# Shaping a minibinder for an SHS2 domain-containing protein

The target was an SHS2 domain-containing protein from Actinomadura viridis, possibly a single domain of it. Its binding site comprised an exposed strand edge, the helices beside it, and a neighboring patch of strands and loops.

Target sequence: MPHTADLRIEAWAPTLEGCVVETVRAMVAAFADLSGAAPAGTRVIDSAAGDAEGHVLNVLEEVIYLMDTAGELPRDVVVRRTPGGLRAECAMAGVADAVLIGAVPKAVSYHELSMTGRDDGWHGSVTLDV

Starting minibinder, 79 residues: MPRPRFRISPVSSELHRLLRRAIRRARERLRRRRGLRDGEIIPVDLDVLGRRWRVRFFIVRHRETGRPYVREIALEPLR

Predicted starting complex, target first:
């Protein structure tokens, strides 16, 4: 498919950590089916930022970086609070084994980036340059 | 998480498209510069549809021989 339009992810979870997990899941789901891909080990992403938007930016950009440099994508992610910020523990799969189903993200956009805690949980909105 | 809670949709506004195109061009120009250092923050001013914008890029360089990554970390309209 021609895919010149950038993508908006909207994500929700009861916690900030869960909402970050959902943004990672959404980004991968937008372009890759990993169901048949071989395991490629574990990666840890540590994020230090002054706000929730910085955390999601840091994590998503590092996922893009790992895809580009190591040929890996997270099949599963758990995010935890740490004294320095957030830590994403990612079970990785090889991109060479993935089925690509959409445009590959090139960068996370800061435009209208938001991660907010509300009465009904955390809500995120992230735009991806594809 | 028991089930995914997200939605993905295209972004189609003309301003968004043109702004992202301008930012993409600025990022690519920075990626071609020599001497970028890890942790550097570089502001770039853009003019899109008669409005000025400032984007700030953060440089990530894990090794001197690798390509720098240019991450967008702030974007604000000017005026």
């Amino acid at each position: 498919m021609p895919h010149t339009a950038d993508l908006r992810i909207e994500a929700w979870a009861p916690t900030l950590e869960g909402c970050v997990v959902e943004t990672v899941r959404a980004m991968v789901a937008a372009f890759a089916d990993l169901s048949g891909a071989a395991p490629a080990g574990t990666r840890v992403i540590d994020s230090a930022a002054g706000d929730a938007e910085g955390h999601v930016l840091n994590v998503l950009e590092e996922v893009i970086y790992l895809m580009d440099t190591a040929g890996e994508l997270p099949r599963d992610v758990v995010v935890r609070r740490t004294p320095g910020g957030l830590r994403a523990e990612c079970a990785m799969a090889g991109v060479a084994d993935a089925v690509l189903i959409g445009a590959v993200p090139k960068a996370v956009s800061y435009h209208e980036l938001s991660m907010t805690g509300r009465d009904d949980g955390w809500h995120g909105s992230v735009t991806l340059d594809v | 998480m028991p089930r995914p809670r997200f939605r993905i949709s295209p972004v189609s506004s003309e301003l968004h498209r043109l702004l992202r195109r301008a930012i993409r061009r600025a990022r690519e120009r920075l990626r071609r510069r020599r001497g970028l250092r890890d942790g550097e923050i570089i502001p770039v001013d853009l003019d899109v549809l008669g409005r000025r914008w400032r984007v700030r890029f953060f440089i990530v360089r894990h090794r001197e021989t690798g390509r720098p990554y240019v991450r967008e970390i702030a974007l604000e309209p000017l005026r």

The binder's first strand paired with the target backbone from D6 to W12. Its helix faced target S109, H111 and D129, and its fourth strand reached from target Y65 to Y110.

All structures and changes in binding described here were computed, not measured. Each mutant was built on and compared with the baseline, the best design up to that point.

## The helix and its flanking strands

With R20→M in the binder's helix, the complex was predicted to be more stable. Arginine had hydrogen-bonded to target S109 and formed a salt bridge with D129. Methionine instead lay against target D6, S109, T127 and D129, while binder R24 gained a bridge to D129 and binder H16 lost its hydrogen bonds. A flexible nonpolar chain may have covered this patch better while a neighbor paired with the charge. M20 entered the baseline.

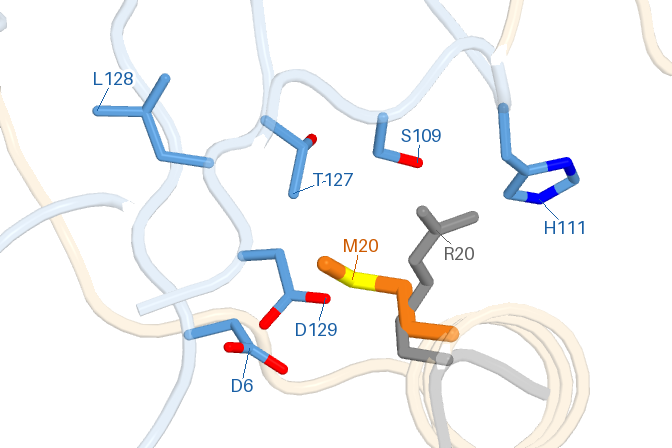
R20→M, with the old side chain in gray, the new one in orange, and target residues including D6, S109, T127 and D129 in blue. These views use one predicted model apiece and draw its polar contacts as dashes; the text counts only contacts that most of the models share.

The model indicated that R7→K in the first strand, together with R27→Y in the helix, greatly weakened the interface. Binder R7 had formed a salt bridge with target E10, and binder R27 with target D129. The mutant could not be placed reliably, and neither mutation could be blamed alone. Both were dropped.

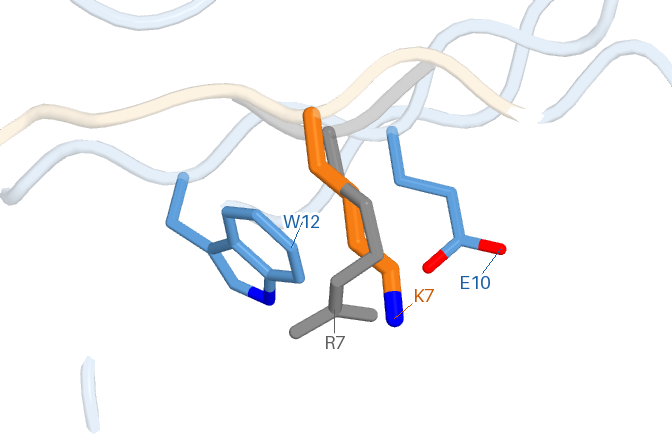
R7→K beside target E10 and W12.

Given E72→R in its fourth strand, the binder was expected to bind far worse. Glutamate had rested against target S109 and Y110 and hydrogen-bonded to the Y110 backbone. No dependable arrangement emerged with arginine, perhaps because a long, positive hydrogen-bond donor could not replace an acceptor. E72 stayed.

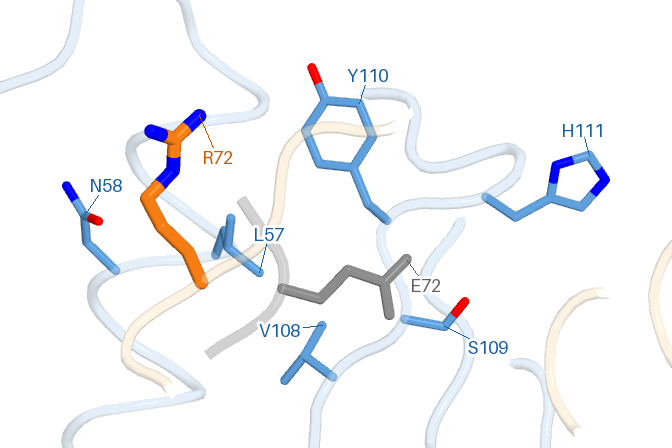
E72→R laid onto the earlier design's pose, near target S109, Y110 and H111.

Once the helix acquired R24→H, the modelled complex was less stable. Arginine had formed salt bridges with target D6 and D129, whereas histidine only hydrogen-bonded to D129. Being shorter and mostly neutral, it probably served this acidic pair less well. R24 was retained.

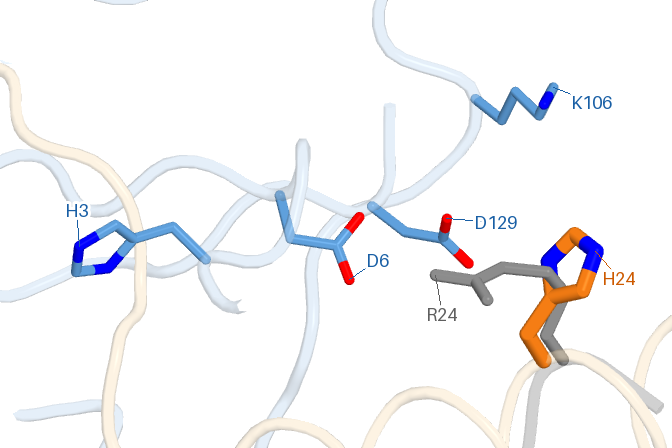
R24→H near target D6 and D129.

According to the model, H16→S in the helix strengthened the interface. Histidine had leaned on target H111 and T127, and serine hydrogen-bonded to H111 instead. Binder R24 and R27 also gained packing against target D129 and A107, respectively, and binder E72 gained a hydrogen bond to target S109. The smaller side chain may have let its neighbors settle closer. S16 joined the baseline.

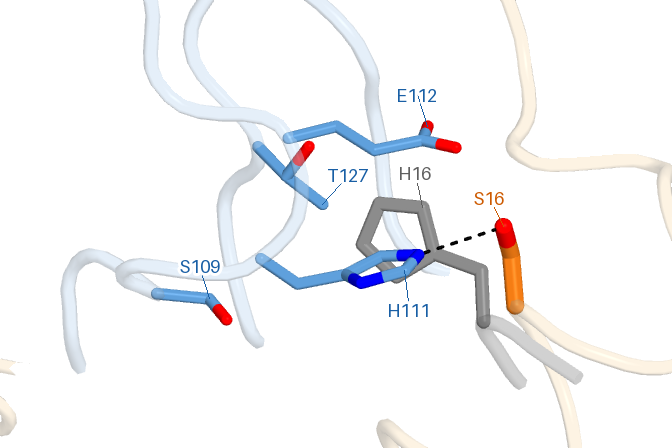
H16→S with target S109, H111, E112 and T127.

With E72→I in the fourth strand, predicted binding was much poorer. Isoleucine still touched target S109 and Y110, but lost the hydrogen bonds to S109 and the backbone of Y110 and H111. The bridge from binder R27 to target D129 also disappeared. Packing alone seemed insufficient here, and the mutant was discarded.

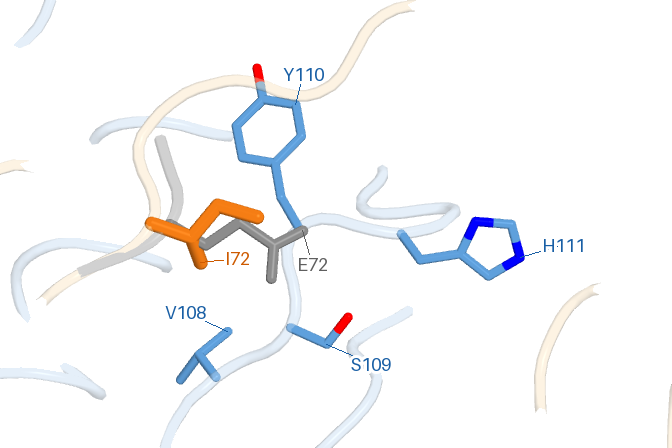
E72→I against target V108, S109, Y110 and H111.

When the helix took on R27→I, the computed complex became far less stable. Arginine had lain along target A107 and paired with D129, and the mutant had no trustworthy placement. Isolebranching and a lack of charge probably left isoleucine unable to reach and engage that aspartate. The baseline kept R27.

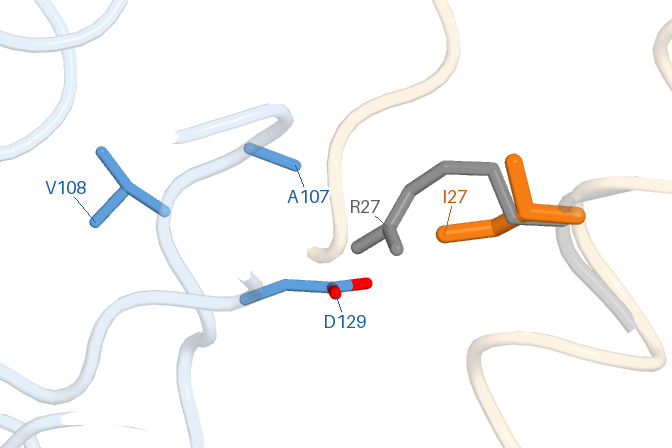
R27→I laid onto the earlier design's pose, near target A107, V108 and D129.

## The strand edge and the N-terminal loop

The model found that P2→M in the N-terminal loop, combined with F6→Y in the first strand, strengthened the interface. Neither residue at position 2 held a lasting target contact, and tyrosine sat against target A11, R25, A26 and A29 just as phenylalanine had. Binder H62 lost contact with target Y65. These contacts did not explain the gain, and neither mutation could be credited separately. Both were carried forward.

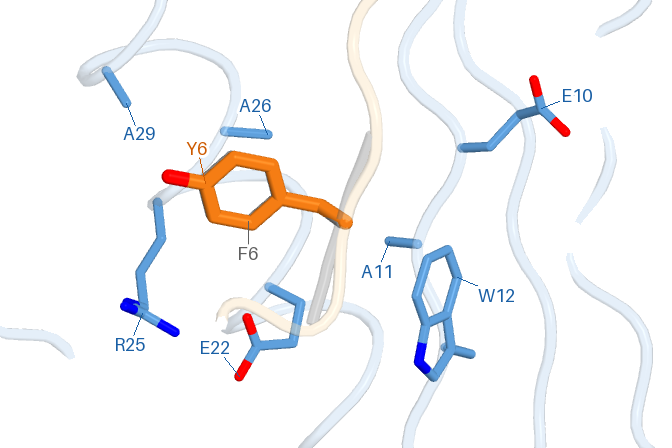
F6→Y among target A11, R25, A26 and A29.

Given R7→E in the first strand, the binder was expected to bind better. Glutamate preserved the backbone pairing with target E10 and the contact with W12, although the salt bridge to E10 was lost, as was one between binder R67 and target D68. Meanwhile, binder M2 settled onto target W12, A13 and G121. That new packing may have outweighed the lost bridges, which often contribute little when exposed to water. E7 entered the baseline.

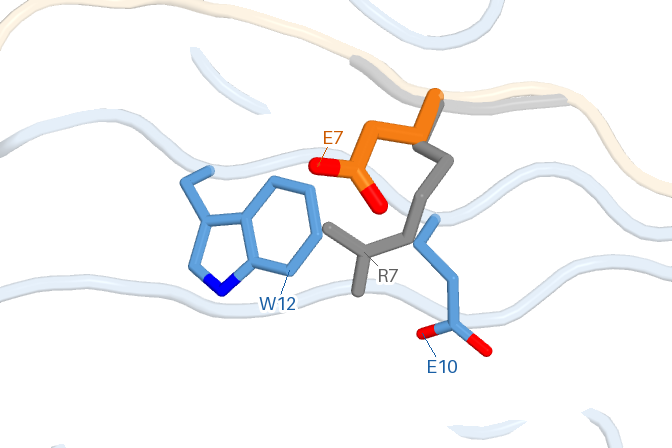
R7→E beside target E10 and W12.

With I8→V in the same strand, the complex was predicted to be about as stable as before. Isoleucine had touched target L7, A26 and A30. The shorter valine reached only L7, and binder Y6 lost contact with target A29. This packing against the target helix apparently had some slack, but without a gain, I8 stayed.

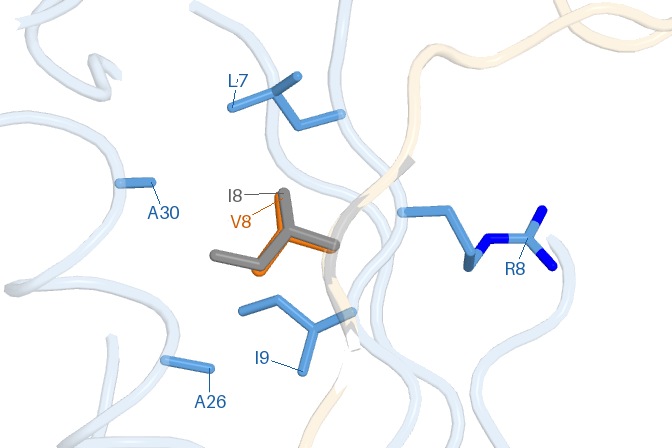
I8→V near target L7, A26 and A30.

In the model, P10→V in the first strand plus R27→K in the helix severely weakened the interface. Proline had only grazed target A5, D6 and L7, while arginine had engaged target A107 and D129. No reliable bound structure emerged. Losing proline's rigidity or arginine's reach could have mattered, but the pair left the cause unresolved. Neither mutation was kept.

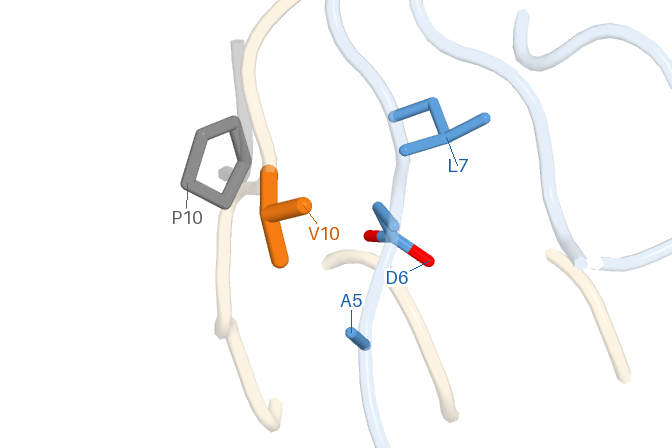
P10→V beside target A5, D6 and L7.

If given E7→L, the binder was expected to bind far worse. Like glutamate, leucine paired through its backbone with target E10 and touched W12, yet binder M2 lost its hold on target W12, A13 and G121. The cost may therefore have arisen in the loop, though the contacts did not reveal how. E7 remained.

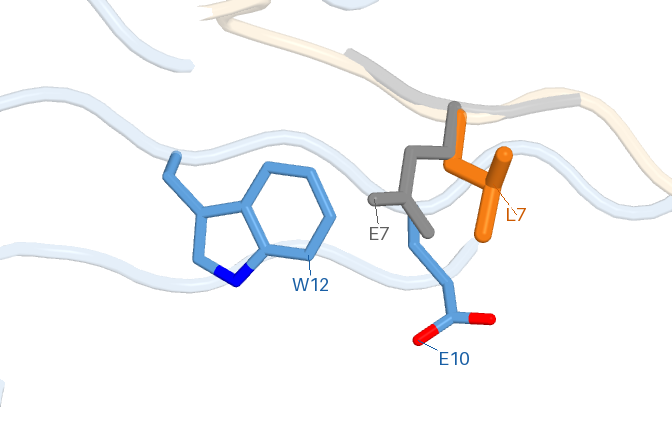
E7→L with target E10 and W12.

## The fourth and first strands

After E72→Q, the modelled complex was much less stable. Glutamine kept the packing against target S109 and Y110 and the hydrogen bond to the Y110 backbone, but lost the bond to S109. Alongside the arginine and isoleucine mutants, this suggested that the site favored the carboxylate itself, a strong hydrogen-bond acceptor. The baseline was unchanged.

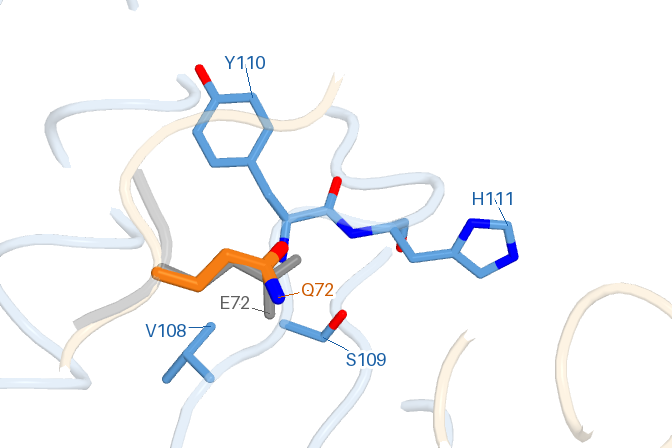
E72→Q near target S109, Y110 and H111.

The model reported that A74→P in the fourth strand sharply weakened the interface. Alanine had only brushed target Y110. Proline packed against it, and binder R5 gained contact with target E22, but binder M2 left target W12, A13 and G121. Proline restricts the backbone and lacks an amide hydrogen, so it may have distorted the strand. It was not kept.

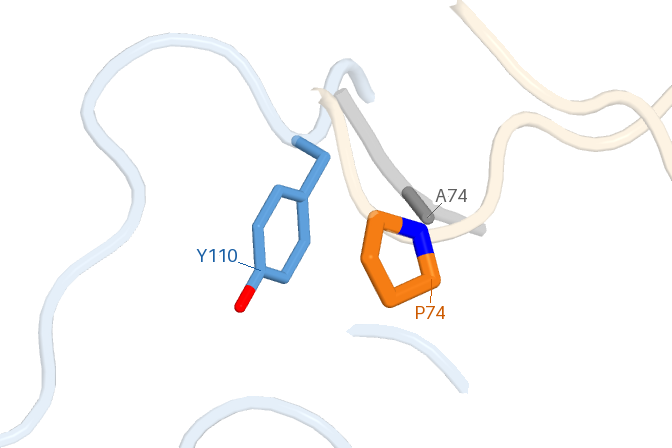
A74→P beside target Y110.

Given A74→S, the binder was predicted to bind about as well as before. Serine, like alanine, scarcely reached target Y110, suggesting that a small residue compatible with the strand sufficed. A74 stayed.

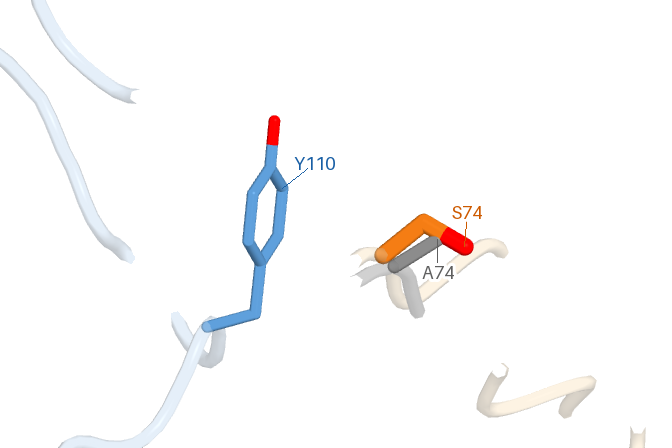
A74→S beside target Y110.

With E7→Q in the first strand, the computed complex was less stable. The contacts with target E10 and W12 persisted, and binder R67 regained its bridge to target D68, but binder M2 again lost its packing. Among arginine, leucine, glutamine and glutamate, only glutamate came with a seated loop, hinting at an indirect role for its negative charge. E7 was retained.

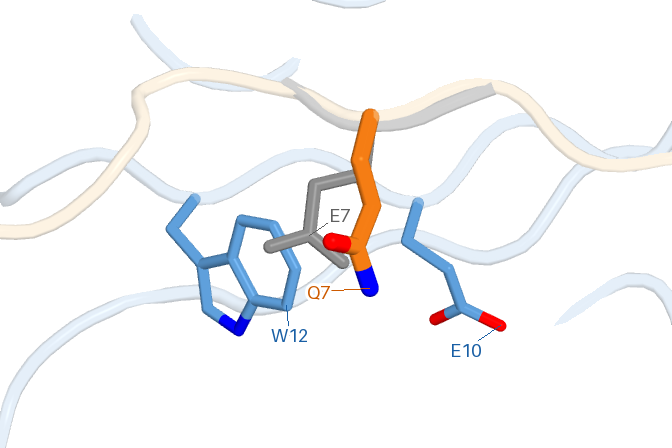
E7→Q beside target E10 and W12.

## The whole interface

The best design carried P2→M, F6→Y, R7→E, H16→S and R20→M. It was predicted to bind far better than the starting minibinder, and its interface was modelled with confidence.

Final sequence: MMRPRYEISPVSSELSRLLMRAIRRARERLRRRRGLRDGEIIPVDLDVLGRRWRVRFFIVRHRETGRPYVREIALEPLR

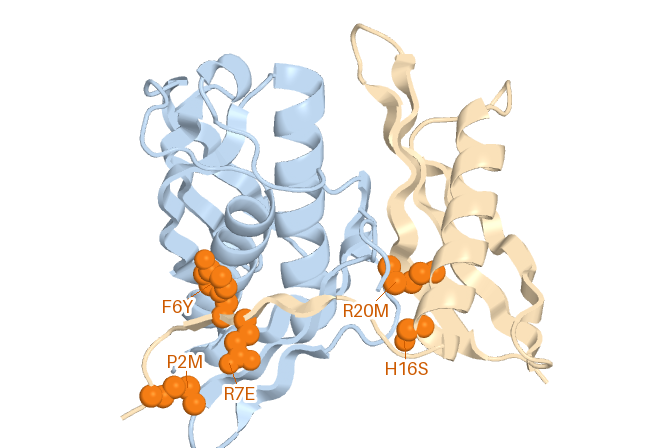
The final complex, with the target in pale blue, the binder in pale orange, and side chains that differ from the start as orange spheres.

Along the target's strand edge, the predictions favored backbone pairing through binder positions 5, 7, 9 and 11, with an aromatic ring at 6 and isoleucine or valine at 8. Glutamate was preferred at 7, where it accompanied the packing of binder M2 near target W12.

On the binder's helix, they favored a small polar residue at 16, methionine at 20, and arginines at 24 and 27 facing target D129. On the fourth strand, they favored glutamate at 72, hydrogen-bonded to target S109 and Y110, and alanine or serine at 74. They argued against replacing that glutamate even with glutamine, trading R24 or R27 for shorter neutral side chains, placing leucine or glutamine at 7, and putting proline at 74.